# Side-chain swaps in a minibinder against an HTH cro/C1-type domain-containing protein

Target sequence: MSDEALVKRLKVIVKEHGGQLALAGAIGVDQGFISKVINKKQDVSYYLIRKLCFQLKYSPEWLILGTGDKKINKPESAKLITEIQMMRTEMDILHARMRAYEMEIKELKDQLLLGERKTG

Starting binder sequence: MDVEEFRRLVERLERVIDTDPEEALEILERMLRIAREMGKDGDPEVFRYMLRLTKRYALYSLMFTLPDEETGDRIFRLILSD

This is the structural model for those sequences.
């Protein structure tokens, strides 16, 4: 399923480099390998994606996930560290919301117990 | 829902992402599996965001770690899965 969108972006790359033979030469793979992947006769592999990203500087996020810039413009390690810090912040927010829900449930249980006493 | 395990994995990842790329990749694979399950059952907007971020980190980690083809393909398939 997700391979169809990936194959479409691979076809963009093929066109940018002047065809399957030219792309195969640029990344050092057999042209038949490119053809099988483009024609969905072979699954897209980590090996192919790695070569496209390392040798031709395509963004793995754009190629695989379909978001962001098509080419890499900044060091990936600095971006990765920043993104982890953002994830930590989002998880802290989620955890605080879970604790608030737990307190709300406890408060509602306490209100039910108090209501039982007051109706007596 | 394993929100606490996911949170502990994020903390571990932060400590090792720069110094132990093999452990970082192992952590990210576990995070991908947990985030996918959280996205199926919980509040899908929040967990979909976490899954997207986890996919981004795992993808970049694959590109820095350069694991063997079998390991790379396994994690790559998790990234491609919705």
């Amino acid at each position: 399923m997700s391979d169809e969108a990936l194959v479409k972006r691979l076809k963009v790359i093929v066109k940018e480099h002047g065809g399957q033979l030219a792309l195969a030469g640029a990344i050092g793979v057999d042209q038949g390998f490119i053809s099988k992947v483009i024609n969905k006769k072979q699954d897209v592999s980590y090996y192919l994606i790695r070569k496209l990203c390392f040798q031709l500087k395509y963004s793995p996020e754009w190629l695989i996930l379909g978001t962001g810039d098509k080419k890499i413009n900044k060091p990936e390690s600095a971006k990765l560290i920043t993104e982890i810090q953002m994830m930590r912040t989002e998880m802290d927010i989620l955890h605080a919301r879970m604790r608030a829900y737990e307190m709300e449930i406890k408060e509602l249980k306490d209100q039910l117990l108090l209501g039982e006493r007051k109706t007596g | 829902m394993d929100v606490e395990e996911f949170r502990r994995l994020v903390e571990r990842l932060e400590r090792v992402i720069d110094t132990d790329p093999e452990e970082a990749l192992e952590i990210l694979e576990r995070m991908l599996r947990i985030a996918r399950e959280m996205g199926k059952d919980g509040d899908p907007e929040v967990f979909r965001y976490m899954l997207r971020l986890t996919k981004r980190y795992a993808l970049y980690s694959l590109m820095f770690t350069l694991p063997d083809e079998e390991t790379g393909d396994r994690i790559f398939r998790l990234i491609l899965s919705d």

All structures and outcomes here are computed predictions, not measurements.

## 1. L62M

Leu62, in the binder's third helix, touches the target's Tyr46 and hydrogen-bonds to it through its own backbone. Is L62M likely to make the binder stickier?

Result: Yes, likely stickier, and this mutant becomes the working design. Met62 still touches Tyr46, while the backbone hydrogen bond passes to binder Pro67. Flexible methionine may let the neighboring loop settle differently.

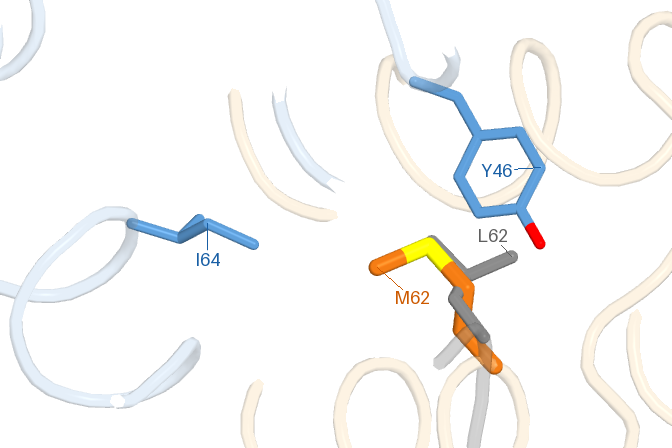
L62M beside target Tyr46 and Ile64, with the old side chain gray, the new one orange and target residues blue. Here and below, any dashes link polar atoms that lie close in one sampled model; only those that persist from model to model count as bonds in the text.

## 2. Y57H+F76R+D82G

Binder Tyr57, in helix 3, touches target Met87. Phe76, in helix 4, covers target Val44, Ser45, Tyr46, Ile49 and Ile64, while the binder's terminal Asp82 has no lasting contact. Does Y57H+F76R+D82G strengthen the predicted hold?

Result: No, predicted binding stays roughly where it was, and the swaps are not kept. The binder shifts, bringing His57 to target Met91. Arg76 forms a salt bridge with target Asp43 and bonds to Val44's backbone, perhaps offsetting lost hydrophobic contact.

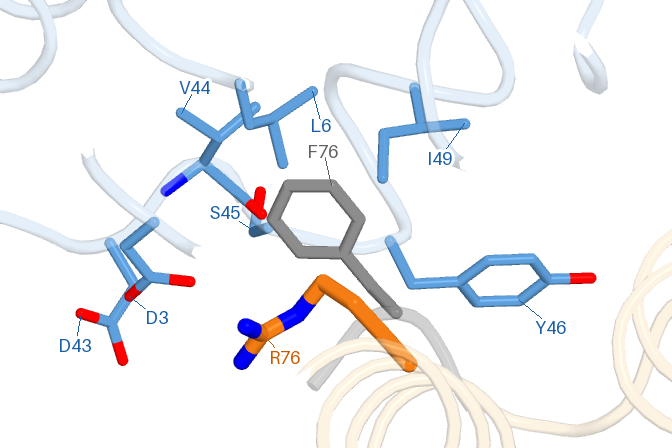
F76R among target residues including Asp43, Val44, Ser45 and Ile49.

## 3. L59Y+F76D+I79V

Binder Leu59, in helix 3, rests on target Pro60, Glu61 and Leu65. In helix 4, Phe76 covers the patch around target Ile49, and Ile79 grazes target Ile64 and Leu65. Is L59Y+F76D+I79V predicted to be the better binder?

Result: No, predicted far worse, with no reliable placement on the target. Burying aspartate's charge against a hydrophobic patch is a plausible cause, though the swaps cannot be separated.

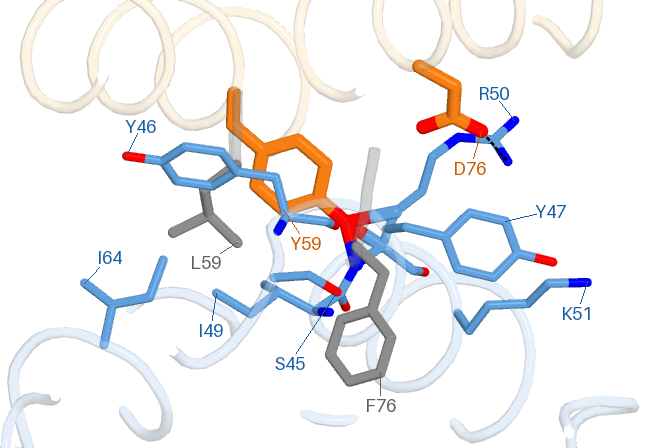
L59Y and F76D, with target residues including Tyr46, Ile49 and Ile64.

## 4. R7F+L59M+M62G

Binder Arg7, in helix 1, pairs with target Asp92 and touches His95. Leu59 sits by target Pro60, and Met62 by target Tyr46. Does R7F+L59M+M62G make this a weaker binder?

Result: Yes, it is predicted to be much weaker, and no dependable complex emerges. Phenylalanine cannot keep the salt bridge, while glycine removes a contacting side chain and may loosen helix 3.

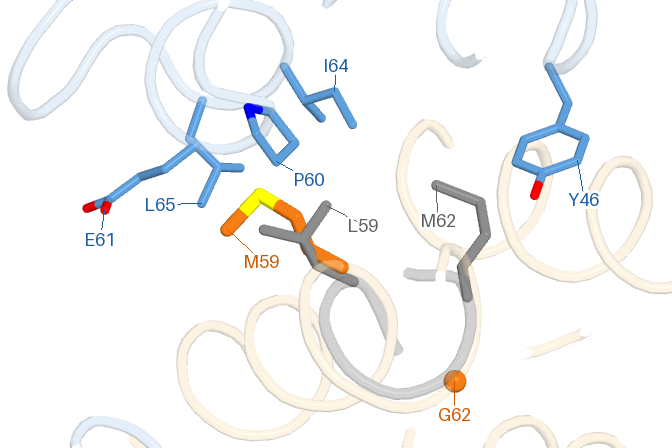
L59M and M62G, with target Tyr46, Pro60, Glu61, Ile64 and Leu65.

## 5. L53S+L59P+D73E

In binder helix 3, Leu53 meets target Met87 and Met91, and Leu59 meets the target's Pro60 patch. Asp73, in helix 4, hydrogen-bonds to the backbone of target Tyr46. Does L53S+L59P+D73E give a better or a worse binder?

Result: A far worse one is predicted, with its position unresolved. Proline probably disrupts the helix, and small, polar serine is a poor match for methionines.

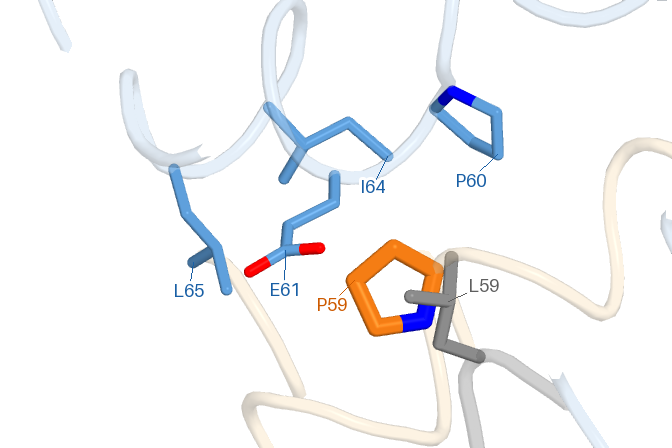
L59P, with target Pro60, Glu61, Ile64 and Leu65.

## 6. V3L+K55E+F64Y

Binder Val3, in helix 1, touches target His95. In helix 3, Lys55 brushes target Leu65 and Phe64 lies on target Leu80. Is V3L+K55E+F64Y likely to make the binder stickier?

Result: No, likely less sticky. Leu3 reaches target Met98 and Tyr101, Glu55 settles on Leu65, and Tyr64 moves to target Ile81 and Ile84. Binder Arg7 loses its salt bridge and Pro67 its hydrogen bond, suggesting that the larger side chains nudge the interface out of alignment.

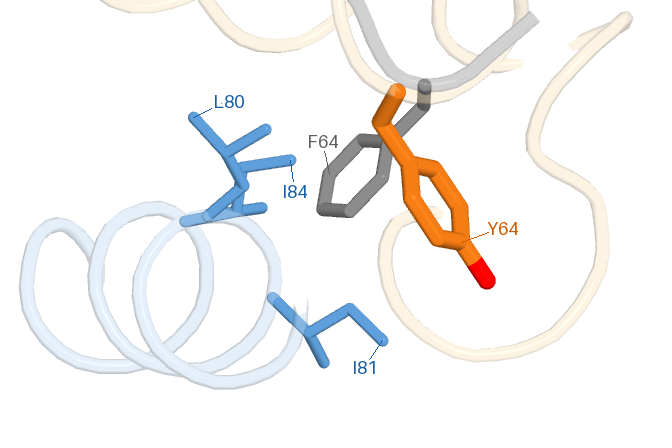
F64Y near target Leu80, Ile81 and Ile84.

## 7. M50V+L59F+F64V

Along binder helix 3, Met50 skims target Leu94, Leu59 occupies the target's Pro60 patch, and Phe64 touches target Leu80. Does M50V+L59F+F64V strengthen the predicted hold?

Result: No, predicted binding gets weaker. All three positions keep their partners and Phe59 adds target Ile64, but binder Arg7 parts from target Asp92. Extra bulk at 59 may add contact while worsening the overall fit.

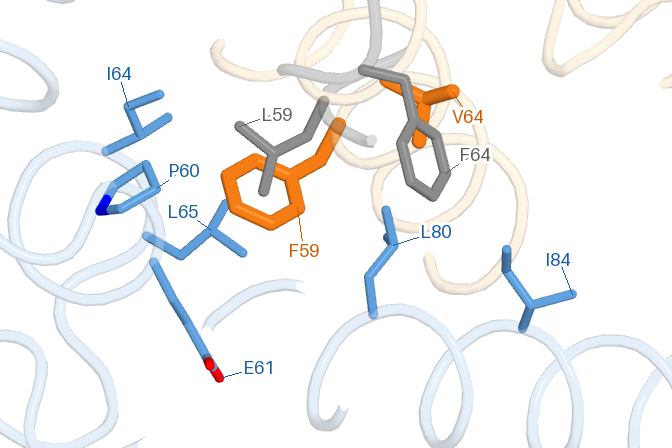
L59F and F64V, with target residues including Pro60, Ile64 and Leu80.

## 8. Y49V+M62L+F76L

Binder Tyr49, in helix 3, hydrogen-bonds to target Glu90 and touches Leu94. Met62 meets target Tyr46, and Phe76 covers the patch around target Ile49 and Ile64. Is Y49V+M62L+F76L predicted to be the better binder?

Result: Yes, predicted better, making this the working design. Val49 fits against target Glu90, Met91 and Leu94, Leu62 regains its backbone bond to Tyr46, and Leu76 touches target Ser45 and Ile64. Binder Arg48 also pairs with Glu90. Smaller hydrophobic side chains may seat the helices better than the rings did, though no swap can be credited alone.

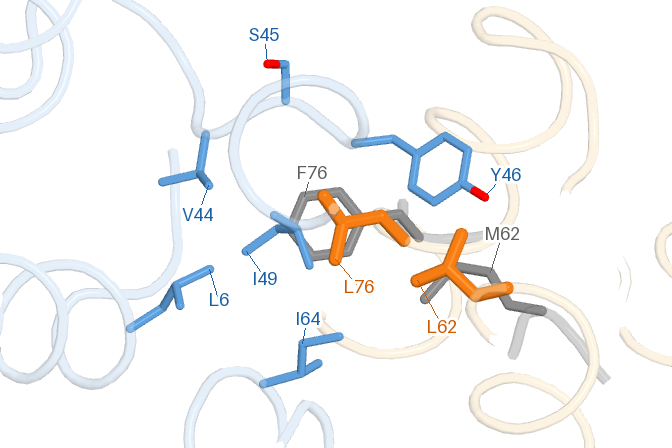
F76L and M62L, with target residues including Ser45, Tyr46 and Ile64.

## 9. L53I+R56M+L62P

In binder helix 3, Leu53 touches target Ile84, Met87 and Arg88, Arg56 forms salt bridges with target Glu61 and Glu83, and Leu62 contacts target Tyr46. Does L53I+R56M+L62P make this a weaker binder?

Result: Yes, much weaker in the prediction. Ile53 shifts toward target Met91, Met56 cannot keep the salt bridges, and Pro62 lets go of Tyr46. Lost charge pairing and a distorted helix could both contribute.

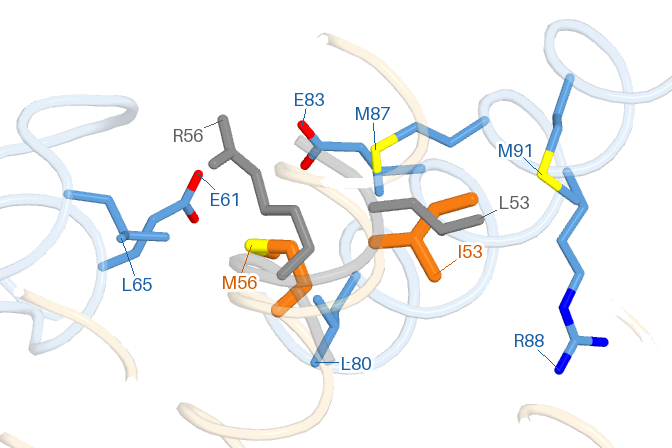
R56M and L53I, with target residues including Glu61, Glu83, Met87 and Met91.

## 10. D43L+L53W+I79H

Asp43, in a binder loop, lightly brushes target Met98. Leu53 lies against the target helix around Met87, and Ile79 touches target Ile64 and Leu65. Does D43L+L53W+I79H give a better or a worse binder?

Result: A far worse binder is predicted, without a trustworthy bound arrangement. Tryptophan may be too large for its space, and histidine too polar for its neighbors.

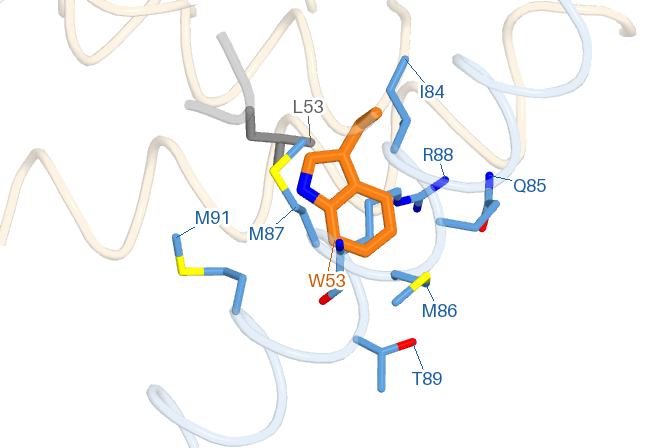
L53W overlaid on the working design's pose, with target residues including Ile84, Met87 and Arg88.

## 11. R7K

Binder Arg7 forms a salt bridge with target Asp92 and a hydrogen bond with His95. Is R7K likely to make the binder stickier?

Result: No, likely unchanged, so arginine stays. Lysine preserves both interactions, although it sits near the target's like-charged Arg99. Either long, positive side chain appears to serve.

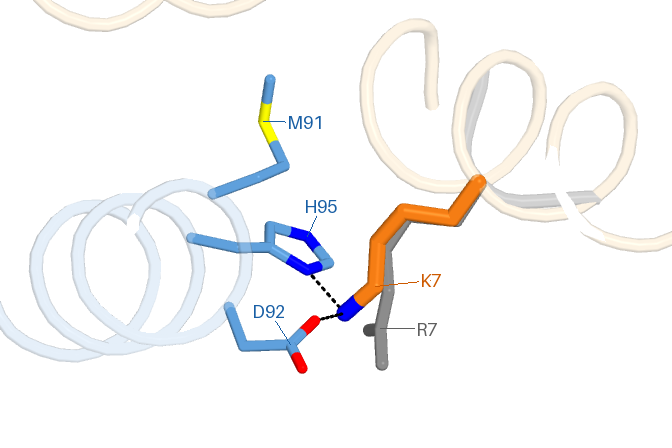
R7K near target Met91, Asp92 and His95.

## 12. P67K

Pro67, in the loop between binder helices 3 and 4, leans on target Tyr46. Does P67K strengthen the predicted hold?

Result: No, modelled binding gets weaker. Lys67 finds no stable partner, and neighboring Leu66 loses target Phe54. Proline probably both shapes the loop and offers a compact surface to the tyrosine ring.

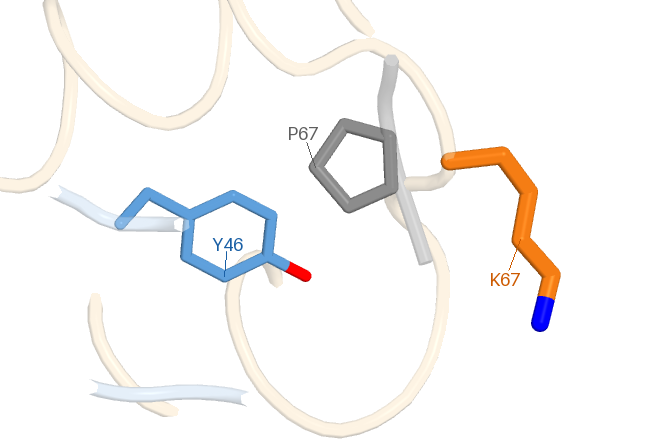
P67K beside target Tyr46.

## 13. L66Y

Leu66, in the same binder loop, touches target Phe54. Is the L66Y mutant predicted to be the better binder?

Result: No, predicted comparable, and leucine is retained. Tyrosine also touches Phe54, so there seems to be room for a ring but little benefit from one.

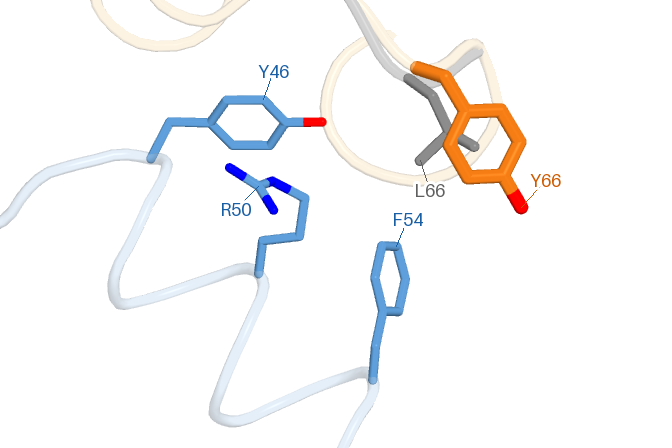
L66Y near target Tyr46, Arg50 and Phe54.

## 14. R77P

Arg77, in binder helix 4, pairs with target Asp43 and hydrogen-bonds to the backbone of Val44. Does R77P make this a weaker binder?

Result: Yes, a weaker binder is predicted. Pro77 keeps neither interaction and, lacking a backbone amide hydrogen, may also unsettle the helix.

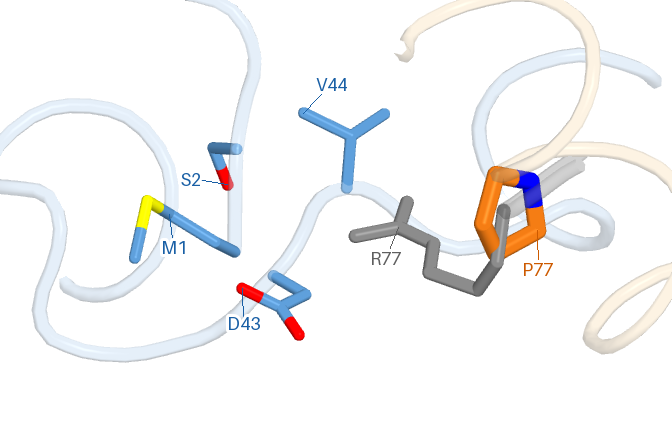
R77P, with target Met1, Ser2, Asp43 and Val44.

## 15. M38H+K55E+F64Q

Binder Met38, in helix 2, and Lys55 make no lasting target contact in the working design. Phe64 touches target Glu76, Ser77 and Leu80. Does M38H+K55E+F64Q give a better or a worse binder?

Result: A better binder is predicted, and it becomes the working design. His38 stays off the target, Glu55 touches target Leu65, and Gln64 keeps Ser77. Glutamine may suit this partly polar spot, but the contacts do not clearly explain the gain. K55E also appeared in mutant 6, which fared worse.

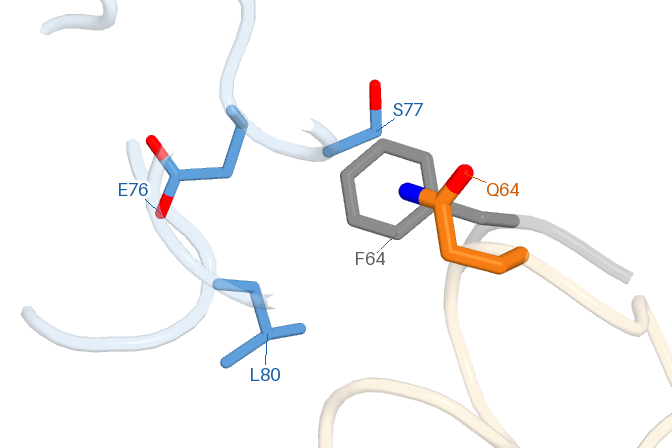
F64Q near target Glu76, Ser77 and Leu80.

## 16. E45L+Y57D+I79F

Binder Glu45, in helix 3, touches target Leu94 near the like-charged Glu90. Tyr57 rests on target Ile84, and Ile79 on target Ile64. Is E45L+Y57D+I79F likely to make the binder stickier?

Result: No, likely far less sticky, and where it would sit is uncertain. Aspartate beside hydrophobic Ile84, or crowding at 79, may outweigh any relief from charge repulsion.

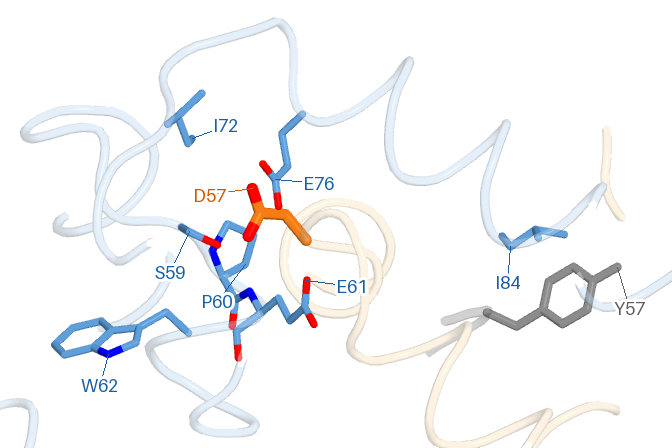
Y57D overlaid on the working design's pose, with target residues including Pro60, Glu61 and Ile84.

## 17. L59K+P67R+S81D

Binder Leu59 nestles among target Pro60, Glu61, Ile64, Leu65 and Leu80. Pro67 touches target Tyr46, and Ser81, in the binder's tail, grazes target Ser2. Does L59K+P67R+S81D strengthen the predicted hold?

Result: No, predicted binding gets much weaker, with no convincing complex. Lysine brings charge into a mostly hydrophobic site, probably compounding the cost of losing Pro67 seen in mutant 12.

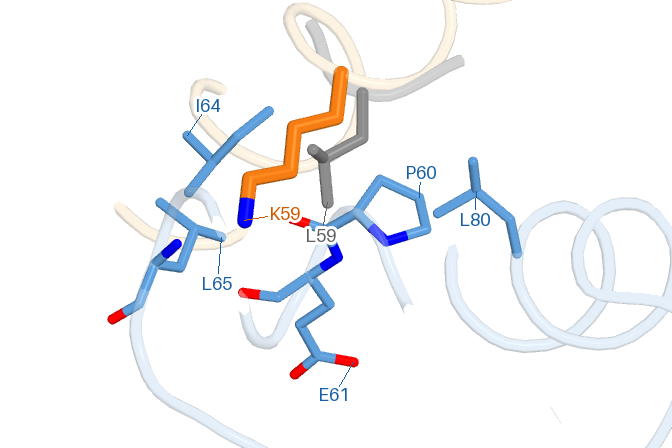
L59K overlaid on the working design's pose, with target Pro60, Glu61, Ile64, Leu65 and Leu80.

## 18. E4D+E11W+L62Y

In binder helix 1, Glu4 touches target His95 and Glu11 pairs with target Arg88. Binder Leu62 contacts target Tyr46. Is E4D+E11W+L62Y predicted to be the better binder?

Result: No, predicted far worse. Asp4 bonds to target His95 and Arg99, and Tyr62 reaches target Ile49 and Ile64. However, Trp11 loses the salt bridge and Tyr62 the backbone hydrogen bond, which may matter more than the added contacts.

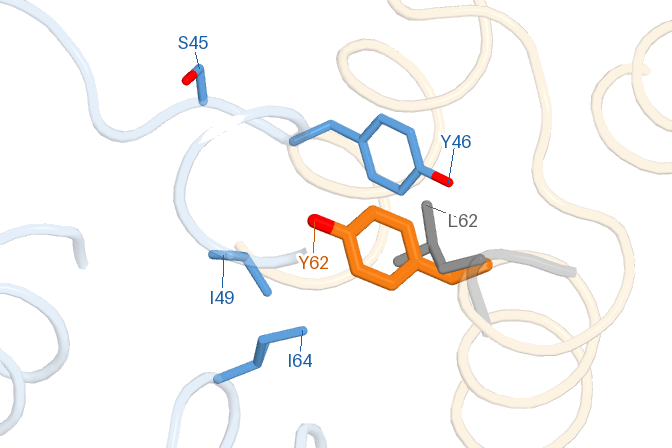
L62Y near target Ser45, Tyr46, Ile49 and Ile64.

## Which design comes out best?

Mutant 15 ranks highest and is predicted to bind far better than the start. It carries M38H+Y49V+K55E+F64Q+F76L, position 62 having returned to leucine.

Final sequence: MDVEEFRRLVERLERVIDTDPEEALEILERMLRIAREHGKDGDPEVFRVMLRLTERYALYSLMQTLPDEETGDRILRLILSD

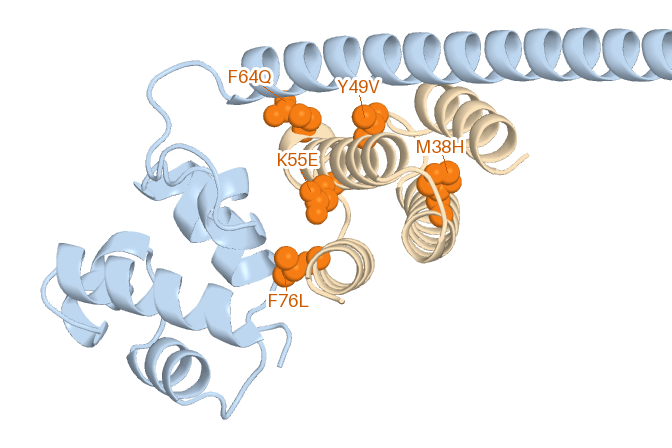
The final complex, with the target pale blue, the binder pale orange and side chains that differ from the start as orange spheres.

## What does this target want from a binder?

The predictions favor modestly sized hydrophobic side chains at the center: binder Val49 and Leu53 along the target helix from Ile84 to Leu94, and binder Leu59, Leu76 and Ile79 around target Ile64. At target Tyr46, they favor binder Pro67 with leucine or methionine at 62. Binder position 66 accepts leucine or tyrosine, and the best design has polar glutamine at 64.

Around this center, the favored design matches charges. Binder Arg7, or lysine, faces target Asp92; Glu11 and Glu14 face target Arg88; and Arg56 faces target Glu61 and Glu83. Binder Asp73 and Arg77 hydrogen-bond to the target's backbone at Tyr46 and Val44.

The clearest swaps to avoid are P67K and R77P, each unfavorable alone. The predictions also lean against proline or glycine in helix 3, aspartate at 57 or 76, a ring at 62, and replacing Leu53 or Leu59. Those warnings are less certain, because each comes from mutants carrying several swaps.